Substitutions in an antibody Fv against a molybdopterin synthase subunit

The target is the molybdopterin synthase sulfur carrier subunit from Eubacteriales: MSGGGCMVTVKIFGVARLRAGTGTFRCDENEVKNIDGLLNRIPNTTRKEAKDLVVLVNGNPAGRHRSLKDGDEVALLAPAGGG

The starting Fv is: VH: QVQLQQSGAELVKPGASVKLSCKASGYTDDYNYIYWVKQRPGQGLEWIGEIDLDDGDTNFNEKFKSKATLTVDKSSSTAYMQLSSLTSEDSAVYYCTRADDGGYWGQGTLVTVSA VL: DIQMTQSPASLSVSVGETVTITCRASENIYDSLAWYQQKQGKSPQLLVYAASNLADGVPSRFSGSGSGTQYSLKINSLQSEDFGSYYCQHRVNDSLTFGGGTKLEIK

The site spans helical residues, including D36, N40, R47 and K51, and loops at 31–34 and 60–69. Binder residues are marked heavy or light and numbered sequentially along each chain; unmarked residues are the target's. All structures and outcomes here are computed, not measured in an assay.

1. Problem: Heavy N32 hydrogen-bonds to D36 and N40 and rests on R47; light V92 shares a backbone hydrogen bond with G63. Would adopting heavy N32→D with light V92→H improve predicted binding? Solution: No, it is a lateral change. The aspartate trades its hydrogen bonds for a salt bridge to R47, while the histidine keeps the G63 bond and reaches P61. Gains and losses probably cancel.

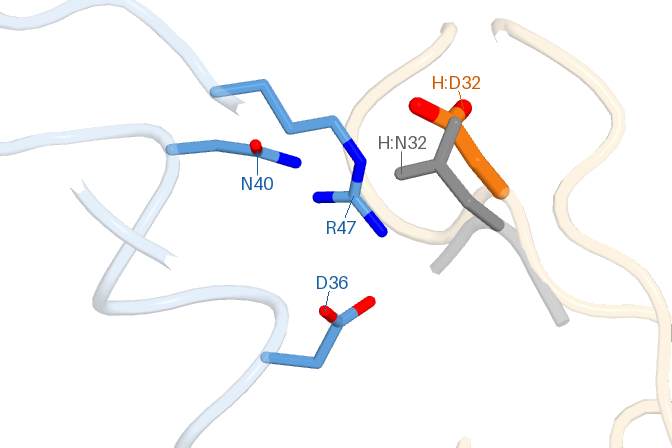
Heavy N32→D near D36, N40 and R47, with the old side chain gray, the new orange and target residues blue. In every panel, a dashed line is a polar contact in that particular model; only those that persist from model to model count as bonds in the text.

2. Problem: Light D31 salt-bridges K69, and light L96 lies against H65. Do light D31→S and L96→V cost any predicted binding? Solution: No cost; it holds. Both smaller residues only graze the target, but light S32 gains contacts with R66 and S67, perhaps compensating.

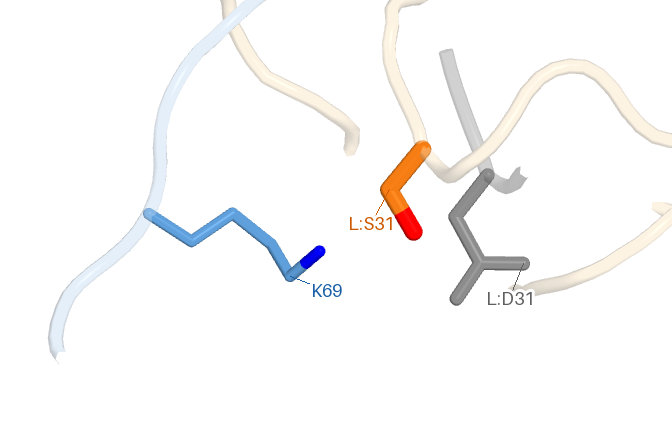
Light D31→S near K69.

3. Problem: Light Y30 rests on N60 and R66, and light S32 hydrogen-bonds to the S67 backbone. Plainly, are light Y30→V and S32→P predicted to help or harm binding? Solution: To harm it. Valine scarcely reaches R66, and proline meets R66 and S67 but cannot donate a hydrogen bond. Either the lost ring or the lost bond could be responsible.

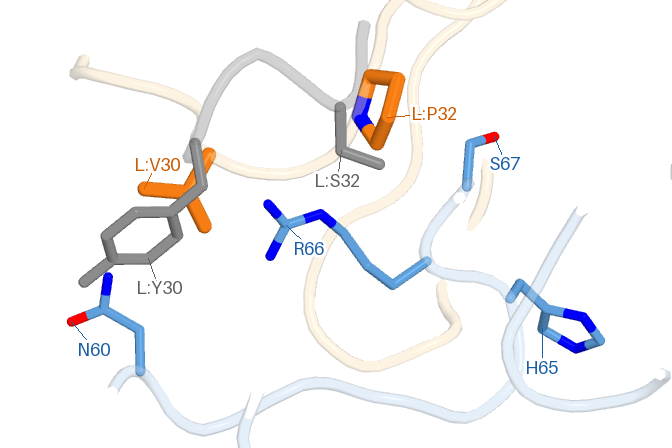
Light S32→P and Y30→V near N60, H65, R66 and S67.

4. Problem: Light R91 leans on H65 and bonds backbone to backbone with R66, as light V92 does with G63. What is the expected effect of light R91→K with V92→G? Solution: They are expected to enhance binding, and this becomes the running best. Both backbone bonds go, lysine stays against H65, and light N93 meets G63. A slimmer, more flexible CDR-L3 may settle better, though neither substitution can claim the credit alone.

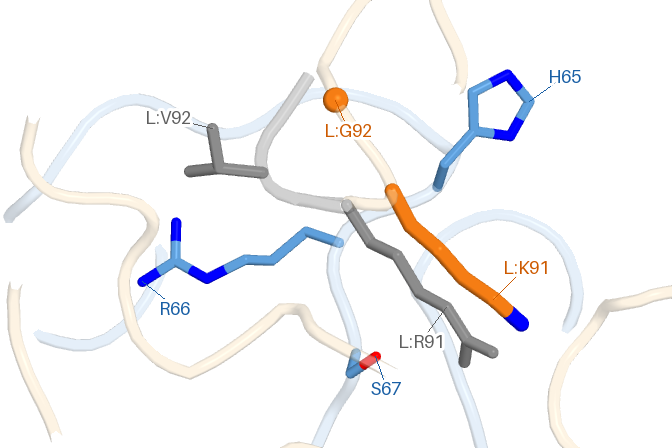
Light R91→K and V92→G near H65, R66 and S67.

5. Problem: Heavy D101 hydrogen-bonds to S67, and light S32 now rests on R66. Would heavy D101→R with light S32→R improve on the running best? Solution: No, a large setback is predicted. The model cannot place the Fv reliably. Two long, positive side chains may crowd and repel an already basic loop.

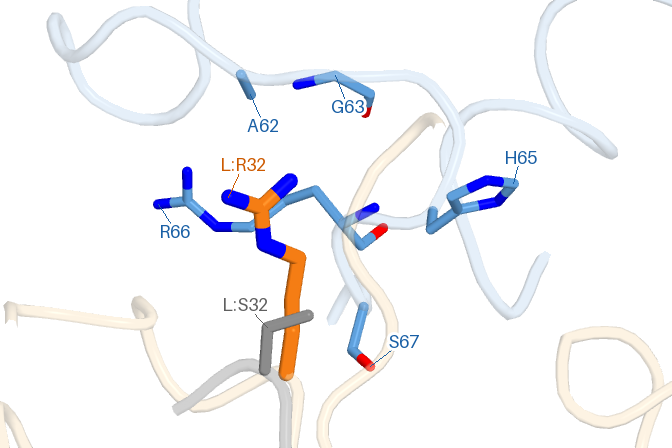
Light S32→R, laid onto the earlier design's pose, near H65, R66 and S67.

6. Problem: Heavy D101 bonds to S67, and light N93 sits against G63. Do heavy D101→L and light N93→R cost any predicted binding? Solution: Yes, a great deal, and no dependable pose emerges. As in trial 5, an acid is removed and arginine added, so either may be at fault.

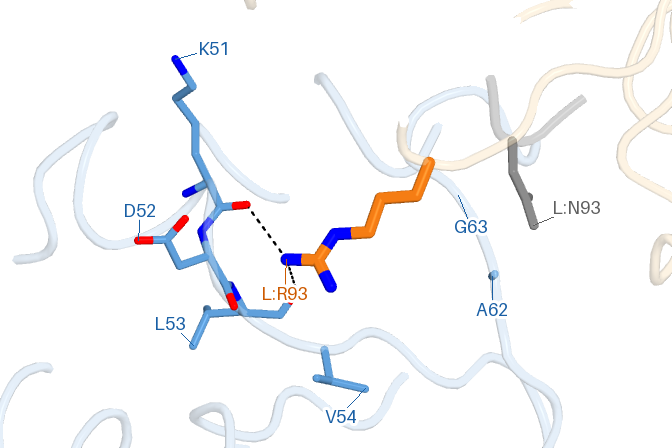
Light N93→R near K51, V54, A62 and G63.

7. Problem: Light G92 only brushes H65. Is light G92→P predicted to help or harm binding? Solution: To harm it greatly. Proline also just brushes H65, but light L96 loses its contact there, and heavy Y31 and N32 lose theirs with D36. Since valine and histidine were accommodated earlier, proline's constrained backbone is a likelier cause than its size.

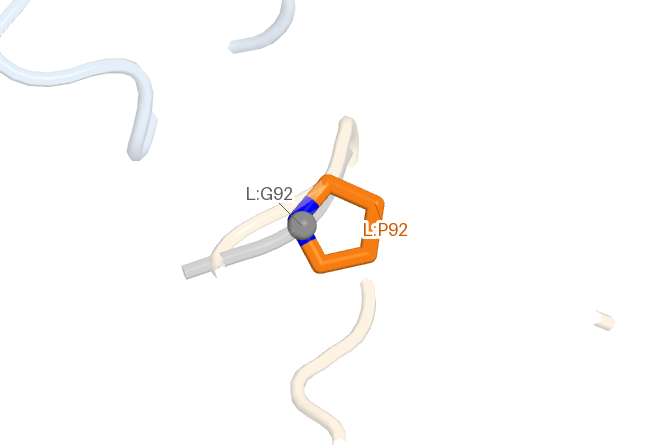
Light G92→P, with no target residue close enough to draw.

8. Problem: Heavy D30 began with a backbone hydrogen bond to N40 and a salt bridge to R41; light D94 now has no lasting contact. What is the expected effect of heavy D30→N with light D94→R? Solution: Enhanced binding is expected, giving a new running best. The asparagine makes no stable contact and the arginine approaches the like-charged R64, so neither explains the gain. It may come from elsewhere: light G92 bonds to the H65 backbone, heavy D100 meets K33, and light N53 meets K69.

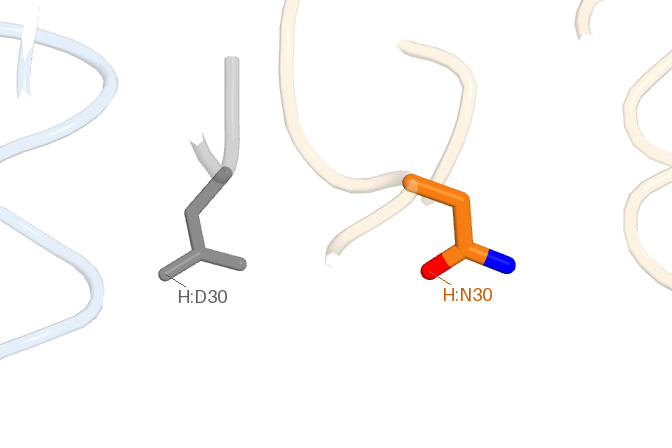
Heavy D30→N, with the old binder laid onto the new pose and no target residue close enough to draw.

9. Problem: Heavy Y33 lies against D36, R64 and H65 and hydrogen-bonds to K51 and R64. Would heavy Y33→H improve on the running best? Solution: No, it is a large predicted setback. Histidine bonds to D36 and still touches H65, but loses K51 and R64. The shorter ring probably cannot reach as tyrosine's hydroxyl does.

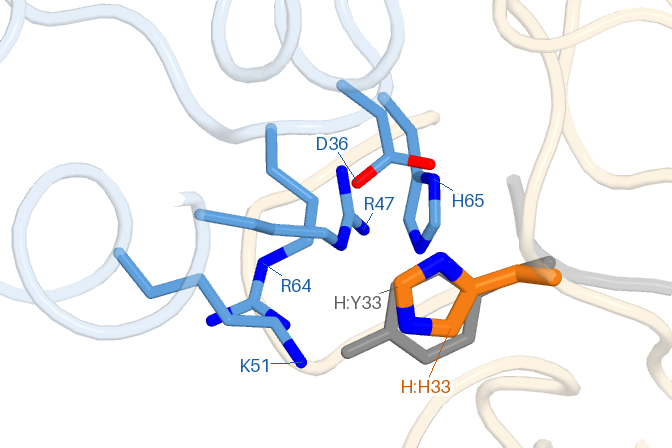
Heavy Y33→H among D36, R47, K51, R64 and H65.

10. Problem: Light K91 rests on H65. Does light K91→Q cost any predicted binding? Solution: Yes, binding is lost. Glutamine keeps H65 and adds a hydrogen bond to S67, but heavy A99 leaves H65 and heavy D100 leaves K33. Lysine's length or charge may help position the neighbouring CDR-H3.

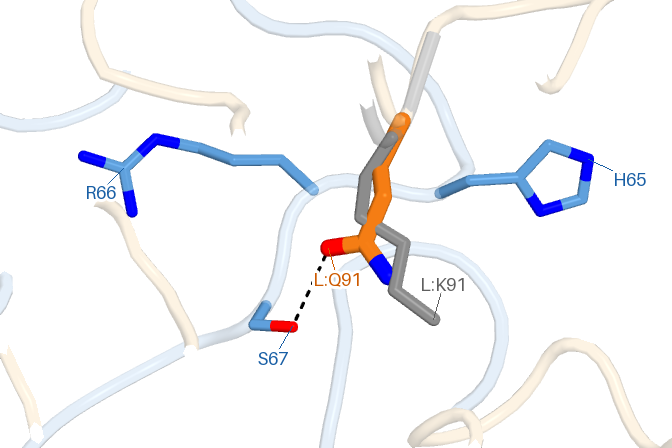
Light K91→Q near H65, R66 and S67.

11. Problem: Heavy A99 sits against H65. Is heavy A99→S predicted to help or harm binding? Solution: Neither, really. Serine keeps the contact and adds hydrogen bonds to N34 and H65, which may only repay the cost of taking its hydroxyl out of water.

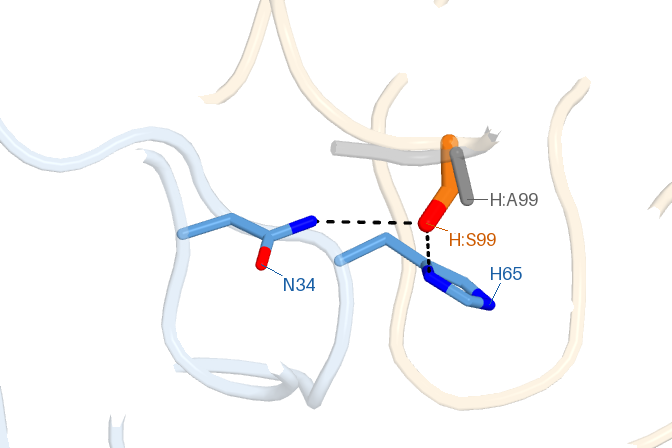
Heavy A99→S near N34 and H65.

12. Problem: Heavy N32 now only skims D36 and N40, and light K91 rests on H65. What is the expected effect of heavy N32→S with light K91→F? Solution: They are expected to diminish binding sharply. Serine's contacts are faint and phenylalanine still meets H65, but the backbone bond from light G92 to H65 disappears. Trial 10 casts suspicion on losing the lysine, although the serine may contribute.

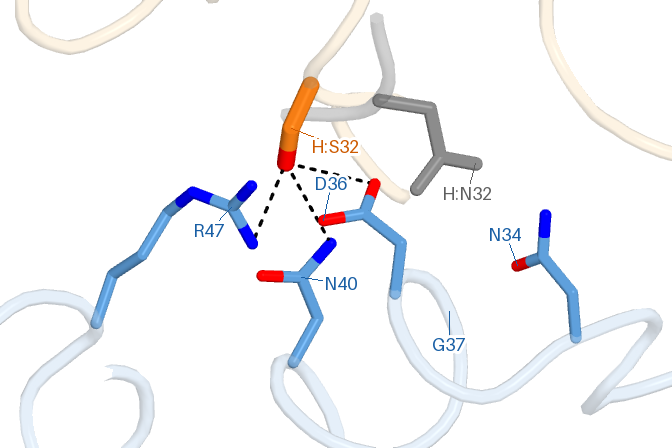
Heavy N32→S near D36, N40 and R47.

13. Problem: Heavy Y31 makes only slight contact with N40. Would heavy Y31→W improve on the running best? Solution: Yes, an improvement is predicted, and it is carried forward. Tryptophan touches N40 just as lightly, while light N93 gains hydrogen bonds to R64. The benefit seems indirect, perhaps a small shift in how the Fv sits.

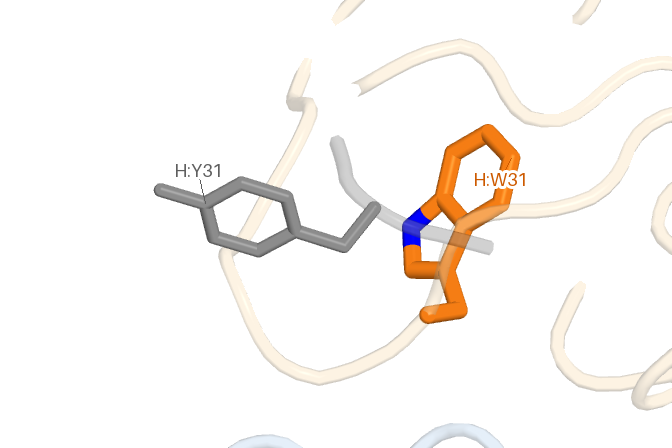
Heavy Y31→W, with the old binder laid onto the new pose and no target residue close enough to draw.

14. Problem: Heavy D52 salt-bridges both R47 and K51, and light D31 now only grazes R66. Do heavy D52→S and light D31→T cost any predicted binding? Solution: Yes, heavily, and the pose becomes uncertain. Losing the double salt bridge is the likelier cause, since light 31 tolerated serine in trial 2, but neither substitution is tested alone.

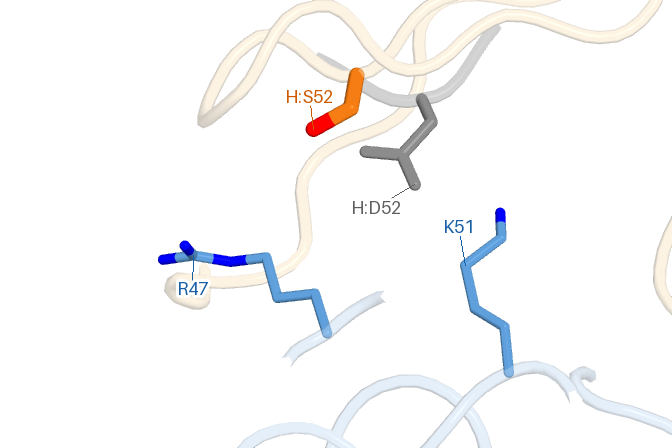
Heavy D52→S near R47 and K51.

15. Problem: Heavy Y33 touches D36 and H65 and bonds to K51 and R64; light N53 rests on K69. Are heavy Y33→W and light N53→V predicted to help or harm binding? Solution: To harm it greatly. Tryptophan keeps the packing and bonds to D36, but the bonds to K51 and R64 vanish, as does heavy D57's salt bridge to R64. Valine hardly reaches K69. The echo of trial 9 points to the missing hydroxyl, without clearing the valine.

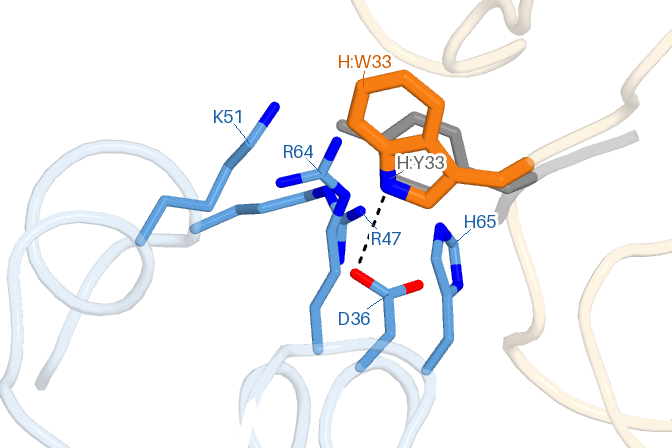
Heavy Y33→W among D36, R47, K51, R64 and H65.

16. Problem: Light Y30 lies against N60 and P61, and light N53 against K69. What is the expected effect of light Y30→W with N53→S? Solution: Essentially no effect on binding is expected. Tryptophan covers the same two residues, while serine nearly loses K69. Either large ring seems to serve, and the K69 contact appears minor.

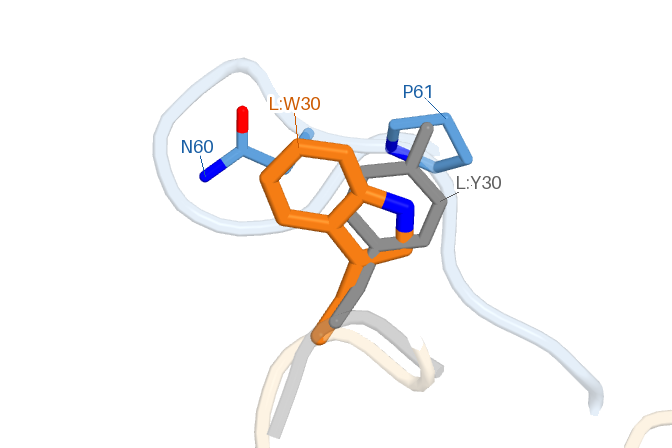
Light Y30→W near N60 and P61.

17. Problem: Heavy Y33 spans D36, K51, R64 and H65. Would heavy Y33→E improve on the running best? Solution: No, a large setback is predicted, with no trustworthy pose. Glutamate might pair with K51 or R64, but it lacks the ring and adds negative charge near D36 and the acidic CDR-H2, which probably outweighs any attraction.

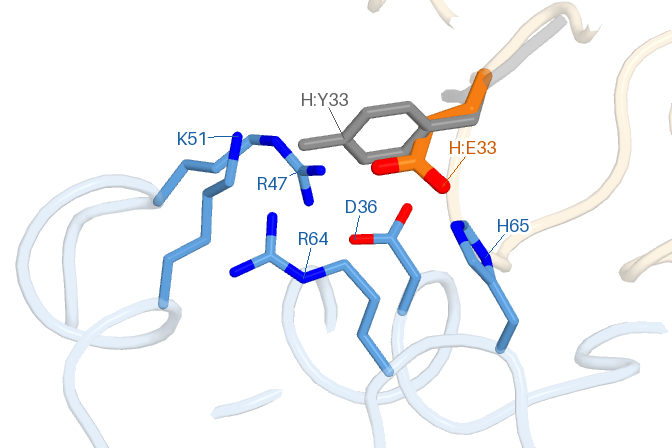
Heavy Y33→E, laid onto the earlier design's pose, among D36, R47, K51, R64 and H65.

The best design overall comes from trial 13 and carries heavy D30→N and Y31→W with light R91→K, V92→G and D94→R. Its interface is modelled with confidence, and its predicted binding is far better than at the start.

The final sequence is: VH: QVQLQQSGAELVKPGASVKLSCKASGYTDNWNYIYWVKQRPGQGLEWIGEIDLDDGDTNFNEKFKSKATLTVDKSSSTAYMQLSSLTSEDSAVYYCTRADDGGYWGQGTLVTVSA VL: DIQMTQSPASLSVSVGETVTITCRASENIYDSLAWYQQKQGKSPQLLVYAASNLADGVPSRFSGSGSGTQYSLKINSLQSEDFGSYYCQHKGNRSLTFGGGTKLEIK

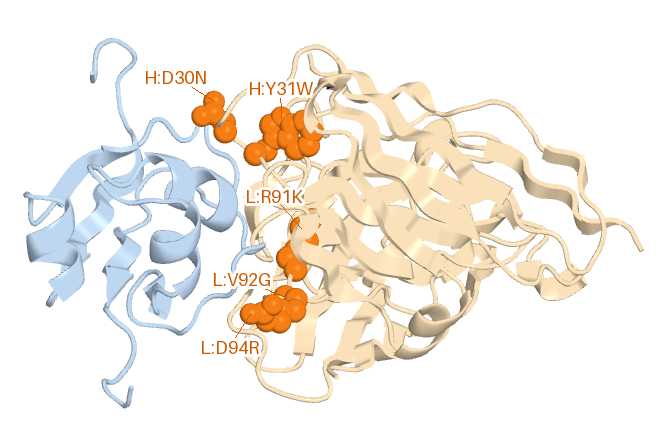
The final complex, with the target pale blue, the binder pale orange and side chains that differ from the start as orange spheres.

Against this target, the predictions favor tyrosine at heavy 33, offering a ring for packing and a hydroxyl for K51 and R64. Acids at heavy 52, 55 and 57 complement R47, K51 and R64. H65 is enclosed by heavy Y33, E50 and A99 and light K91 and L96. In CDR-L3, the favored arrangement is lysine at 91, glycine at 92 and asparagine at 93 bonding to R64. A large aromatic at light 30 suits N60 and P61, and tryptophan is favored at heavy 31 despite little direct contact.

The predictions disfavor histidine, tryptophan or glutamate at heavy 33, glutamine or phenylalanine at light 91, and proline at light 92. On evidence from paired substitutions only, they also argue against removing heavy D52 or D101, or putting proline or arginine at light 32 or arginine at light 93.